A tyrosine juts from a helix of the ferric uptake regulation protein of Desulfovibrionaceae, offering a binder both a flat ring and a hydroxyl group. This protein is the target for a 63-residue minibinder.

Target sequence: MSTQTEIFKEYLSGNNLKLTHQRKLILDVFITLDRPVSPEELFQEVHSMDAGISLSTVYRTLKHLMQSGVARCMLHSDGVTRYEGLTGHYCRLVCEHCGKRVPLDNPYLHCLQHEVARQEGFHLYECVMELRGICKACMKQRDHGSVEASPSTETRPRERMGACGHAPKGYVRCGQCRHDELGE

Starting binder: NREIEEYLRYVLSNYKPAITELAVRYVASRGVQSKDEAVWTALDFFLDNGYIDEDGDPLAPLQ

Folding the sequences together gives this model.
């Protein structure tokens, strides 16, 4: 049972609703698609599996998913509202050169996100984070190849030039030397 | 708005035309500007008047 299924089931139970076969199927397809979808797109996928499910049922279930915190919607520039799944927390690394995505599931980072929010007077409902950089493979290729045709607006990793300069190994460094607690 | 009304009739096509037209008029009276809001407004209208259950399925005698 996925975390989204657990959250949704708890929401439904708290509202005297049940995780029916139709709601479960819609949720499972929604999670599996794992991209922003319109109600019509979700309906087409679900209907192919259970012809008894109507577009109206898809709309009602999406409303429940949003109220439970499992989904959110956004109006895209083409005028179409799309829905995507949320787990209330996810973090991933993205390589700006090759597009590689690596999920991060780090309990220390999760705790830090909530603590920082509390210090700012926020109660977190969800946390979504992307860390953008360059993966090791792309860094090797840049060092040995002619790959660097277009880093015009990219944030490059620089050698750490903080106030204390390039501290020798083993020393406490500005901003980096305390990373044991940040899960590096 | 004609586009919203056409979409609403499409989404509600599994219901009897008479109650669908009631929902279309209700939504139009509300001044709704979003397709999704129009659908939710119509379905809430149906739910409040006993035409559908919480899943949006028609109740047998009122379909």

All structures and outcomes here are computed, and none has been tested at the bench.

That tyrosine is the target's Y59, with L55 and S56 on one side and R60 and K63 on the other. The binder meets this surface with its first and third helices and two loop regions. Each variant makes substitutions in the working design, the best binder so far, and is compared with it.

## D44S and E54A

The binder's D44, in helix 3, forms salt bridges with the target's R60 and K63. Its loop residue E54 pairs with R60 and rests against L17. According to the structural model, D44S with E54A decreases binding. S44 holds no contact, and A54 only grazes the target. Removing acids beside a basic patch is the likely cost, though their shares cannot be separated.

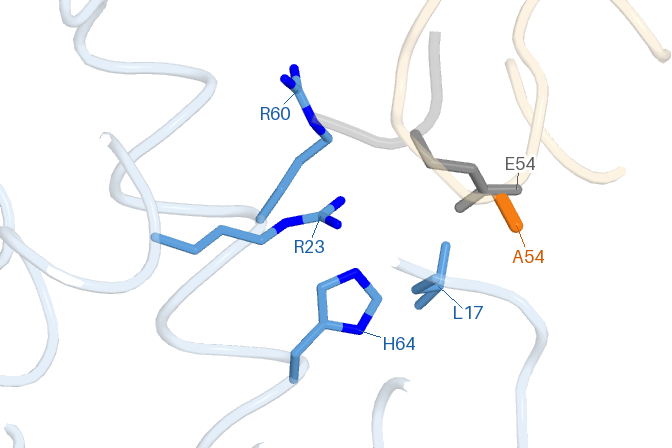
E54A near the target's L17, R23, R60 and H64, with the old side chain gray, the new one orange and target residues blue. In every panel, a dashed line is a polar contact in that particular model; a bond that most other predictions lack is treated as absent in the text.

## Q33K and P58E

Q33 and P58 lie in binder loops, with no lasting hold on the target. The variant carrying Q33K and P58E is predicted to gain affinity, and becomes the working design. Neither new side chain engages the target, while the binder's E54 trades its salt bridge to R60 for a backbone hydrogen bond to R23. These contacts do not explain the gain.

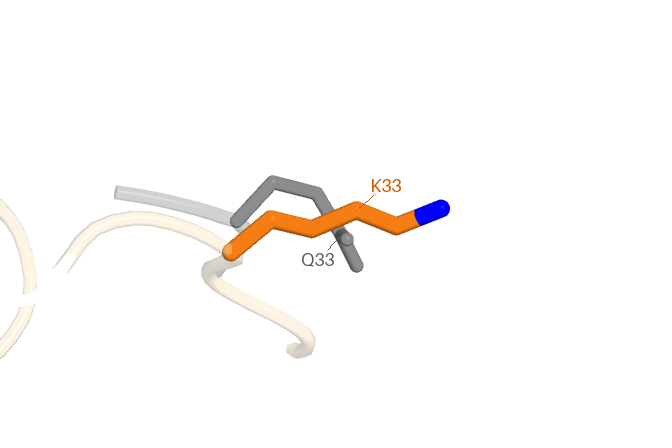
Q33K, with no target residue close enough to draw.

## L59P

The binder's L59 is another loop residue clear of the interface. Modelling L59P suggests better binding, so it is carried forward. The proline stays clear too, although the binder's D44 picks up a salt bridge to the target's R60. Proline restricts backbone motion and may steady the loop.

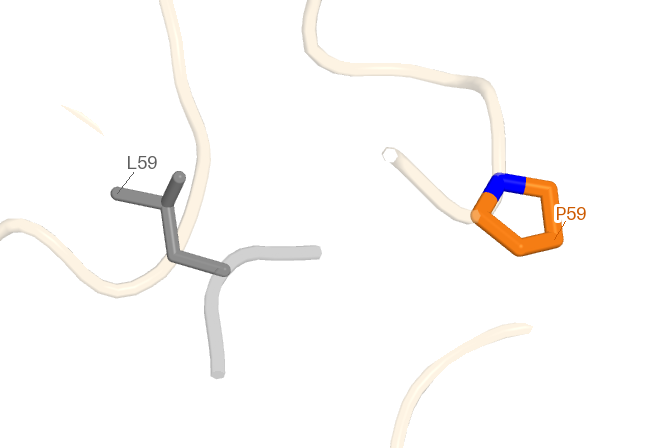
L59P, with the old binder laid onto the new pose and no target residue nearby.

## Y15E

Y15, in the loop after the binder's first helix, leans on the target's S56. Y15E is expected to lower affinity, and is dropped. The glutamate finds no partner, and the binder's neighboring N14 loses a hydrogen bond to S56. The ring probably covers this spot in a way a flexible, charged side chain cannot.

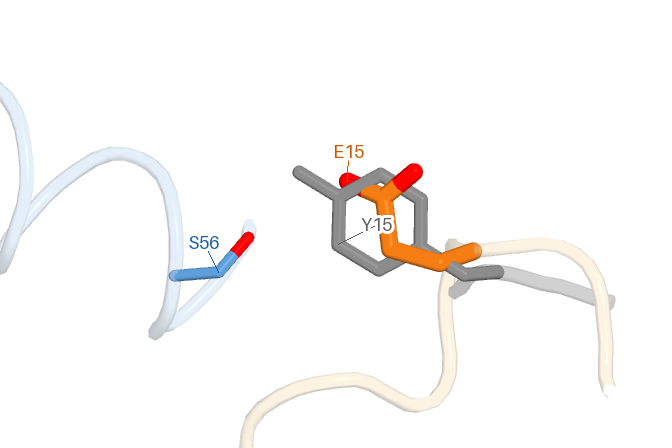
Y15E beside the target's S56.

## W40F

W40, in the binder's helix 3, nestles among the target's Y59, K63, M66 and Y83 and hydrogen-bonds to the backbone of Y59. In the model, W40F increases binding, and it joins the working design. Phenylalanine gives up the hydrogen bond but keeps the same neighbors, and the binder's D55 settles against L17 and K18. The smaller ring may fit this largely nonpolar pocket more comfortably.

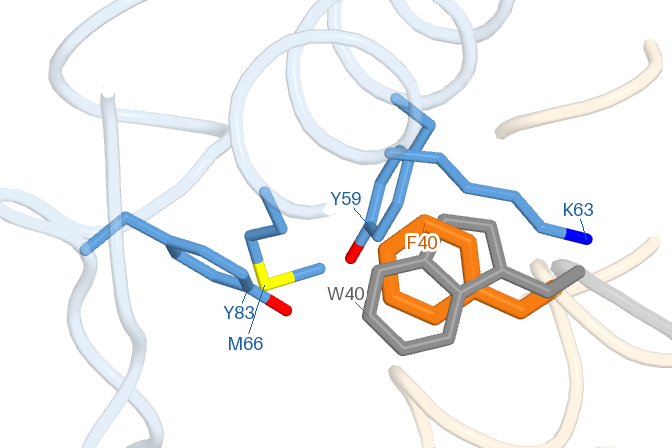
W40F among the target's Y59, K63, M66 and Y83.

## L43F

One turn along, the binder's L43 lies against the target's R60. The L43F variant is predicted to lose affinity and is set aside. The ring reaches S56 as well as R60, but the binder's N14, Y15 and E54 all lose packing contacts. The extra bulk seems to nudge both loop regions out of place.

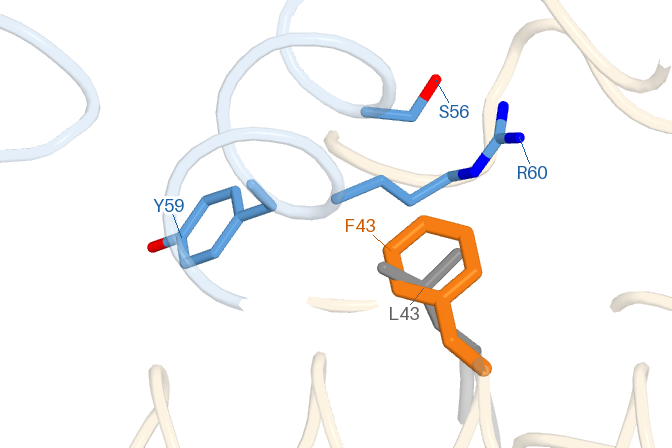
L43F near the target's S56, Y59 and R60.

## F40G

The binder's F40 fills the pocket between the target's Y59, K63, M66 and Y83. The calculation for F40G suggests far poorer binding, so phenylalanine stays. Glycine touches none of these residues, and the binder's D36 loses its hydrogen bond to Y83 while gaining one to T81. An empty pocket is the likely cause, perhaps compounded by glycine's tendency to weaken helices.

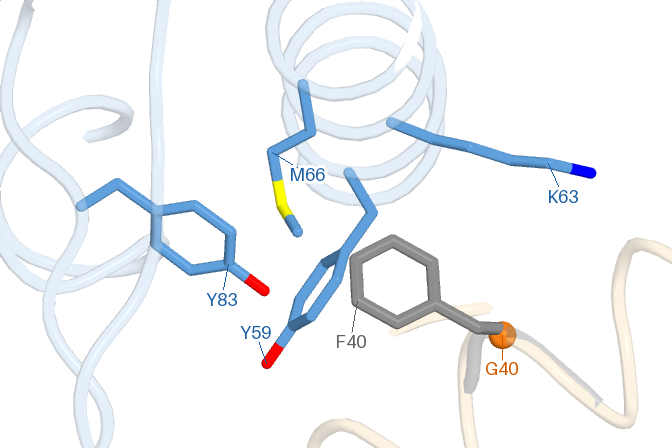
F40G at the target's Y59, K63, M66 and Y83.

## N14D and Y15R

The binder's N14 touches the target's S54 and hydrogen-bonds to S56, which Y15 also covers. N14D and Y15R together are expected to lower affinity, and are not kept. D14 hydrogen-bonds to both serines, but R15 leaves S56 and brings its positive charge near the target's R60. Repulsion and the missing ring could both contribute, though N14D is never tested alone.

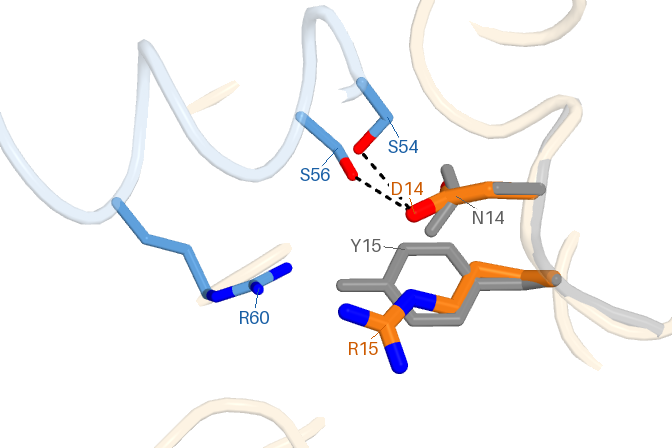
N14D and Y15R near the target's S54, S56 and R60.

## I52V

I52, in a binder loop, only brushes the target's R60. According to the model, I52V leaves binding essentially unaffected, and the working design stands. The shorter valine loses that faint touch, while the binder's Y15 shifts from S56 to a hydrogen bond with R60. The missing methyl group apparently contributes little.

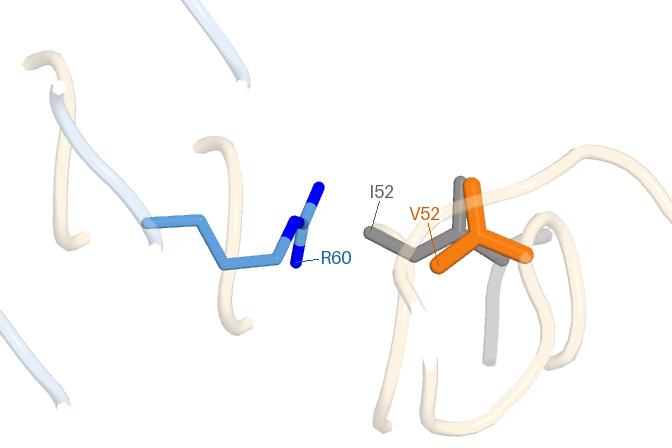
I52V near the target's R60.

## E58H and A60K

The binder's loop residues E58 and A60 have no regular partner on the target. With E58H and A60K, the variant is predicted to keep about the same affinity, and it is not adopted. Neither newcomer engages the target, so these positions probably lie too far out for their charge to matter much.

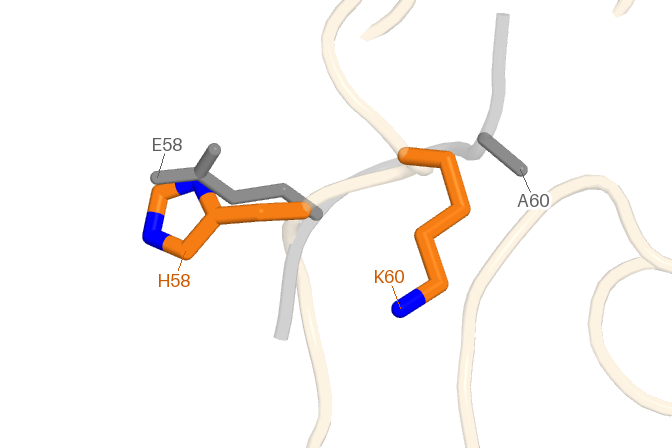
E58H and A60K, with no target residue close enough to draw.

## K33Q and F40W

K33Q and F40W restore two of the binder's starting residues: K33 is off the interface, while F40 occupies the pocket beside the target's Y59. Modelling the pair suggests poorer binding, so both are discarded. Tryptophan regains its hydrogen bond to the Y59 backbone, Q33 stays free, and the binder's D55 slips off L17. This agrees with the earlier preference for phenylalanine, although K33Q may share the cost.

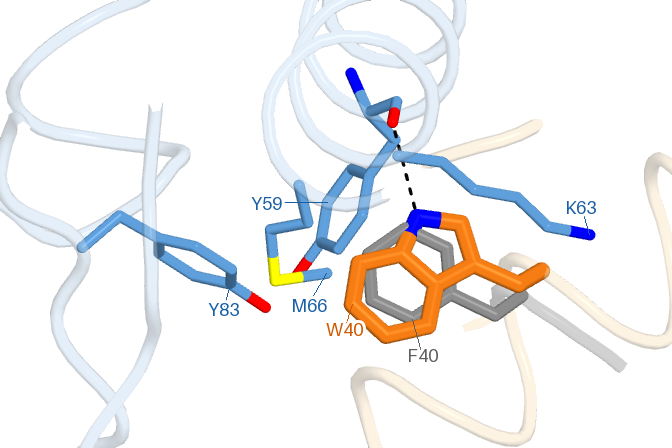
F40W among the target's Y59, K63, M66 and Y83.

## G56D

The binder's G56 sits in a loop, just skimming the target's R60. G56D is expected to leave affinity roughly intact, and glycine is retained. The aspartate also only skims R60, while the binder's E58 gains hydrogen bonds to S54 and T57. An extra acid near the basic patch seems to offer little without a salt bridge.

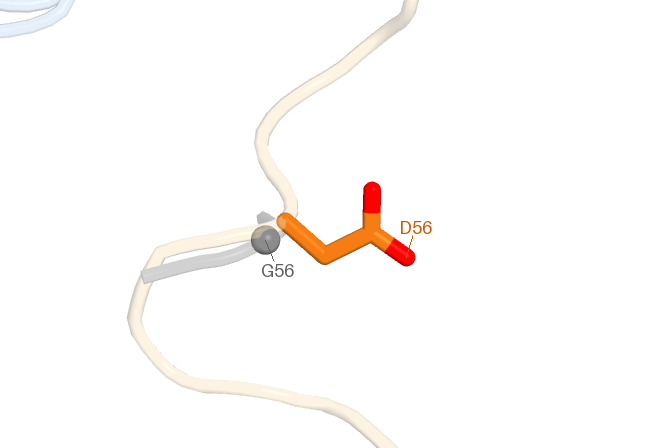
G56D, with no target residue close enough to draw.

## V39Y and E54Q

V39, in the binder's helix 3, presses against the target's Y59. E54 touches L17, R23, R60 and H64, and has its salt bridge to R60 in the working design. In the model, V39Y with E54Q sharply decreases binding, and the pair is rejected. The binder can no longer be placed reliably, so its contacts cannot be read. Crowding at Y59 and the lost charge are both plausible causes.

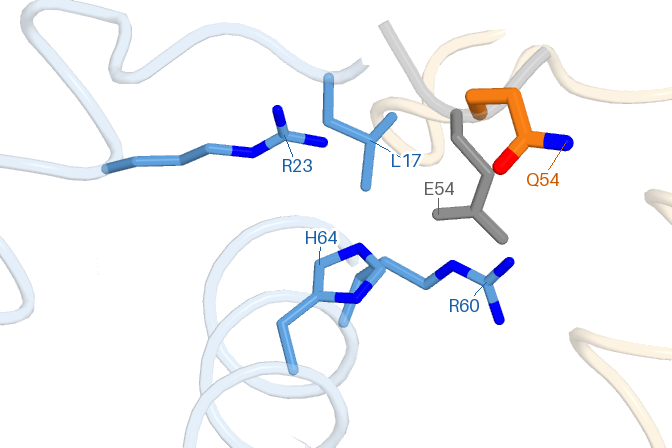
E54Q with the target's L17, R23, R60 and H64.

## V11Y

The binder's V11, in helix 1, tucks against the target's L55, S56 and Y59. The V11Y variant is predicted to lose a great deal of affinity, so valine stays. Again the model finds no convincing arrangement of the complex. Tyrosine is probably too large for the space where these helices meet.

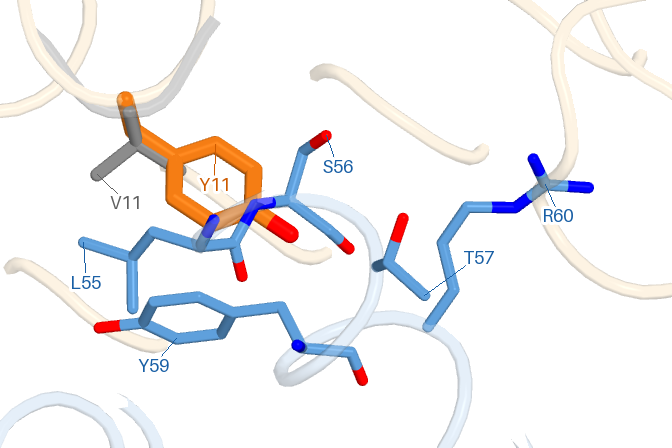
V11Y, laid onto the earlier design's pose, with the target's L55, S56, T57, Y59 and R60.

## D36Y and E54Q

D36, in the binder's helix 3, hydrogen-bonds to the target's Y59 and Y83, while E54 grips the region around R60. The calculation for D36Y with E54Q suggests poorer binding, and neither is kept. Y36 spreads over P39, Y59, V80 and T81 without those hydrogen bonds, and Q54 retains only glancing contacts. The new packing apparently cannot repay the lost polar interactions. Since E54Q also appears in this milder decline, V39Y probably deepened the earlier one.

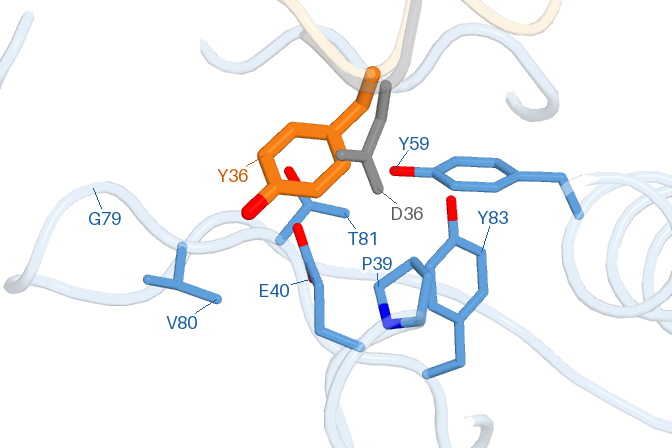
D36Y near the target's P39, E40, Y59, V80, T81 and Y83.

## D55N

The binder's loop residue D55 lies against the target's L17 and K18, hydrogen-bonds to the K18 backbone and forms a salt bridge with R23. D55N is expected to leave affinity about where it is, and the working design is unchanged. Asparagine makes just a hydrogen bond to R23, suggesting that the charge here is dispensable.

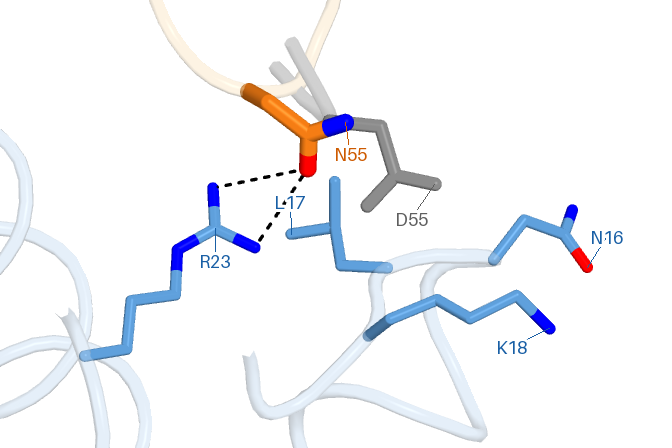
D55N near the target's N16, L17, K18 and R23.

## F40I

F40I puts a branched hydrophobic side chain where the binder's ring meets the target's Y59, K63, M66 and Y83. According to the model, it greatly decreases binding, and it is dropped. Isoleucine makes no lasting contact, and the binder's D36 again loses its bond to Y83. Hydrophobicity alone seems insufficient: the pocket appears to need the reach and flat face of an aromatic ring.

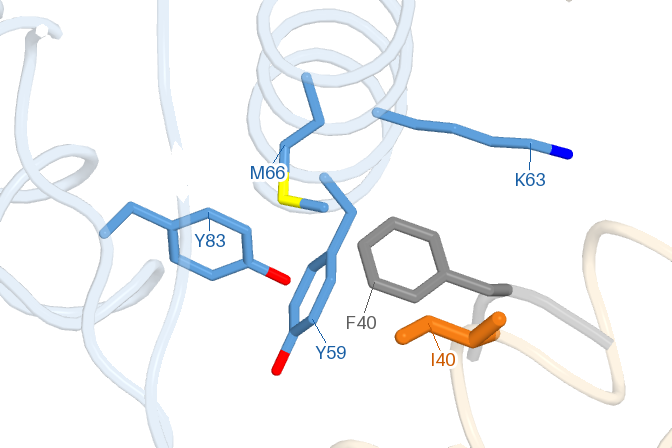
F40I at the target's Y59, K63, M66 and Y83.

## D55W

D55W places a large aromatic side chain where the binder's aspartate meets the target's L17, K18 and R23. The variant is predicted to keep roughly the same affinity, so aspartate remains. Tryptophan lies against a different patch, formed by F8, L12, R23, T61 and H64. That packing may simply offset the lost contacts, and together with D55N it points to a tolerant position.

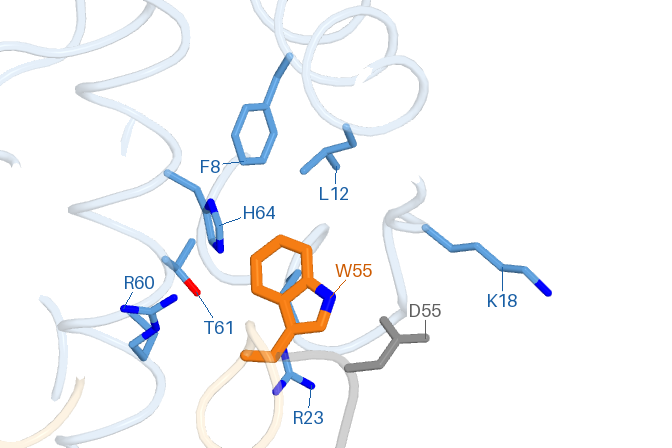
D55W, with the old binder laid onto the new pose, among the target's F8, L12, K18, R23, R60, T61 and H64.

## What the target wants

The best design overall carries Q33K, W40F, P58E and L59P. It is predicted to bind far better than the starting binder, with a confidently modelled interface.

Final binder: NREIEEYLRYVLSNYKPAITELAVRYVASRGVKSKDEAVFTALDFFLDNGYIDEDGDEPAPLQ

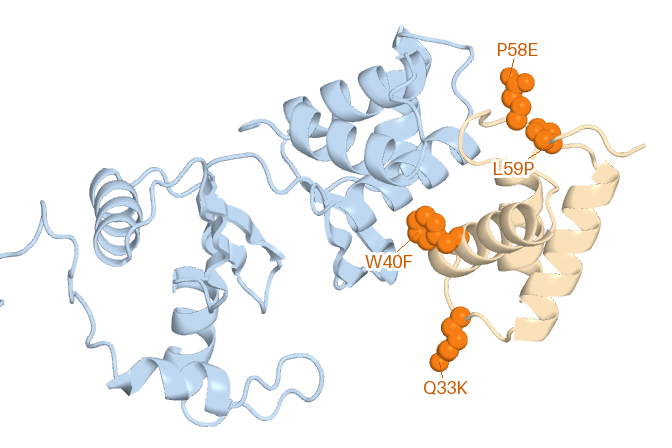
The final complex, with the target pale blue, the binder pale orange and the side chains that differ from the start as orange spheres.

The predictions favor an aromatic ring at binder position 40, with phenylalanine ahead of tryptophan and both well ahead of isoleucine or glycine. Around it they favor modest nonpolar side chains: valine at 11 and probably 39, against the target's Y59, and leucine at 43, against R60. The binder's Y15 is preferred beside S56, while Y7 and Y10, never varied, meet the target's E40 and L55.

On the polar side, the models favor keeping the binder's D36 for the target's Y59 and Y83, and D44 and E54 for K63 and R60, although this evidence comes from paired substitutions. Binder positions 52, 55, 56, 58 and 60 tolerate the changes tried, and proline at 59 appears to help indirectly. The predictions argue against emptying the aromatic pocket, adding bulk where the helices meet, putting a charge at position 15 or stripping away the acids that face the target's basic patch.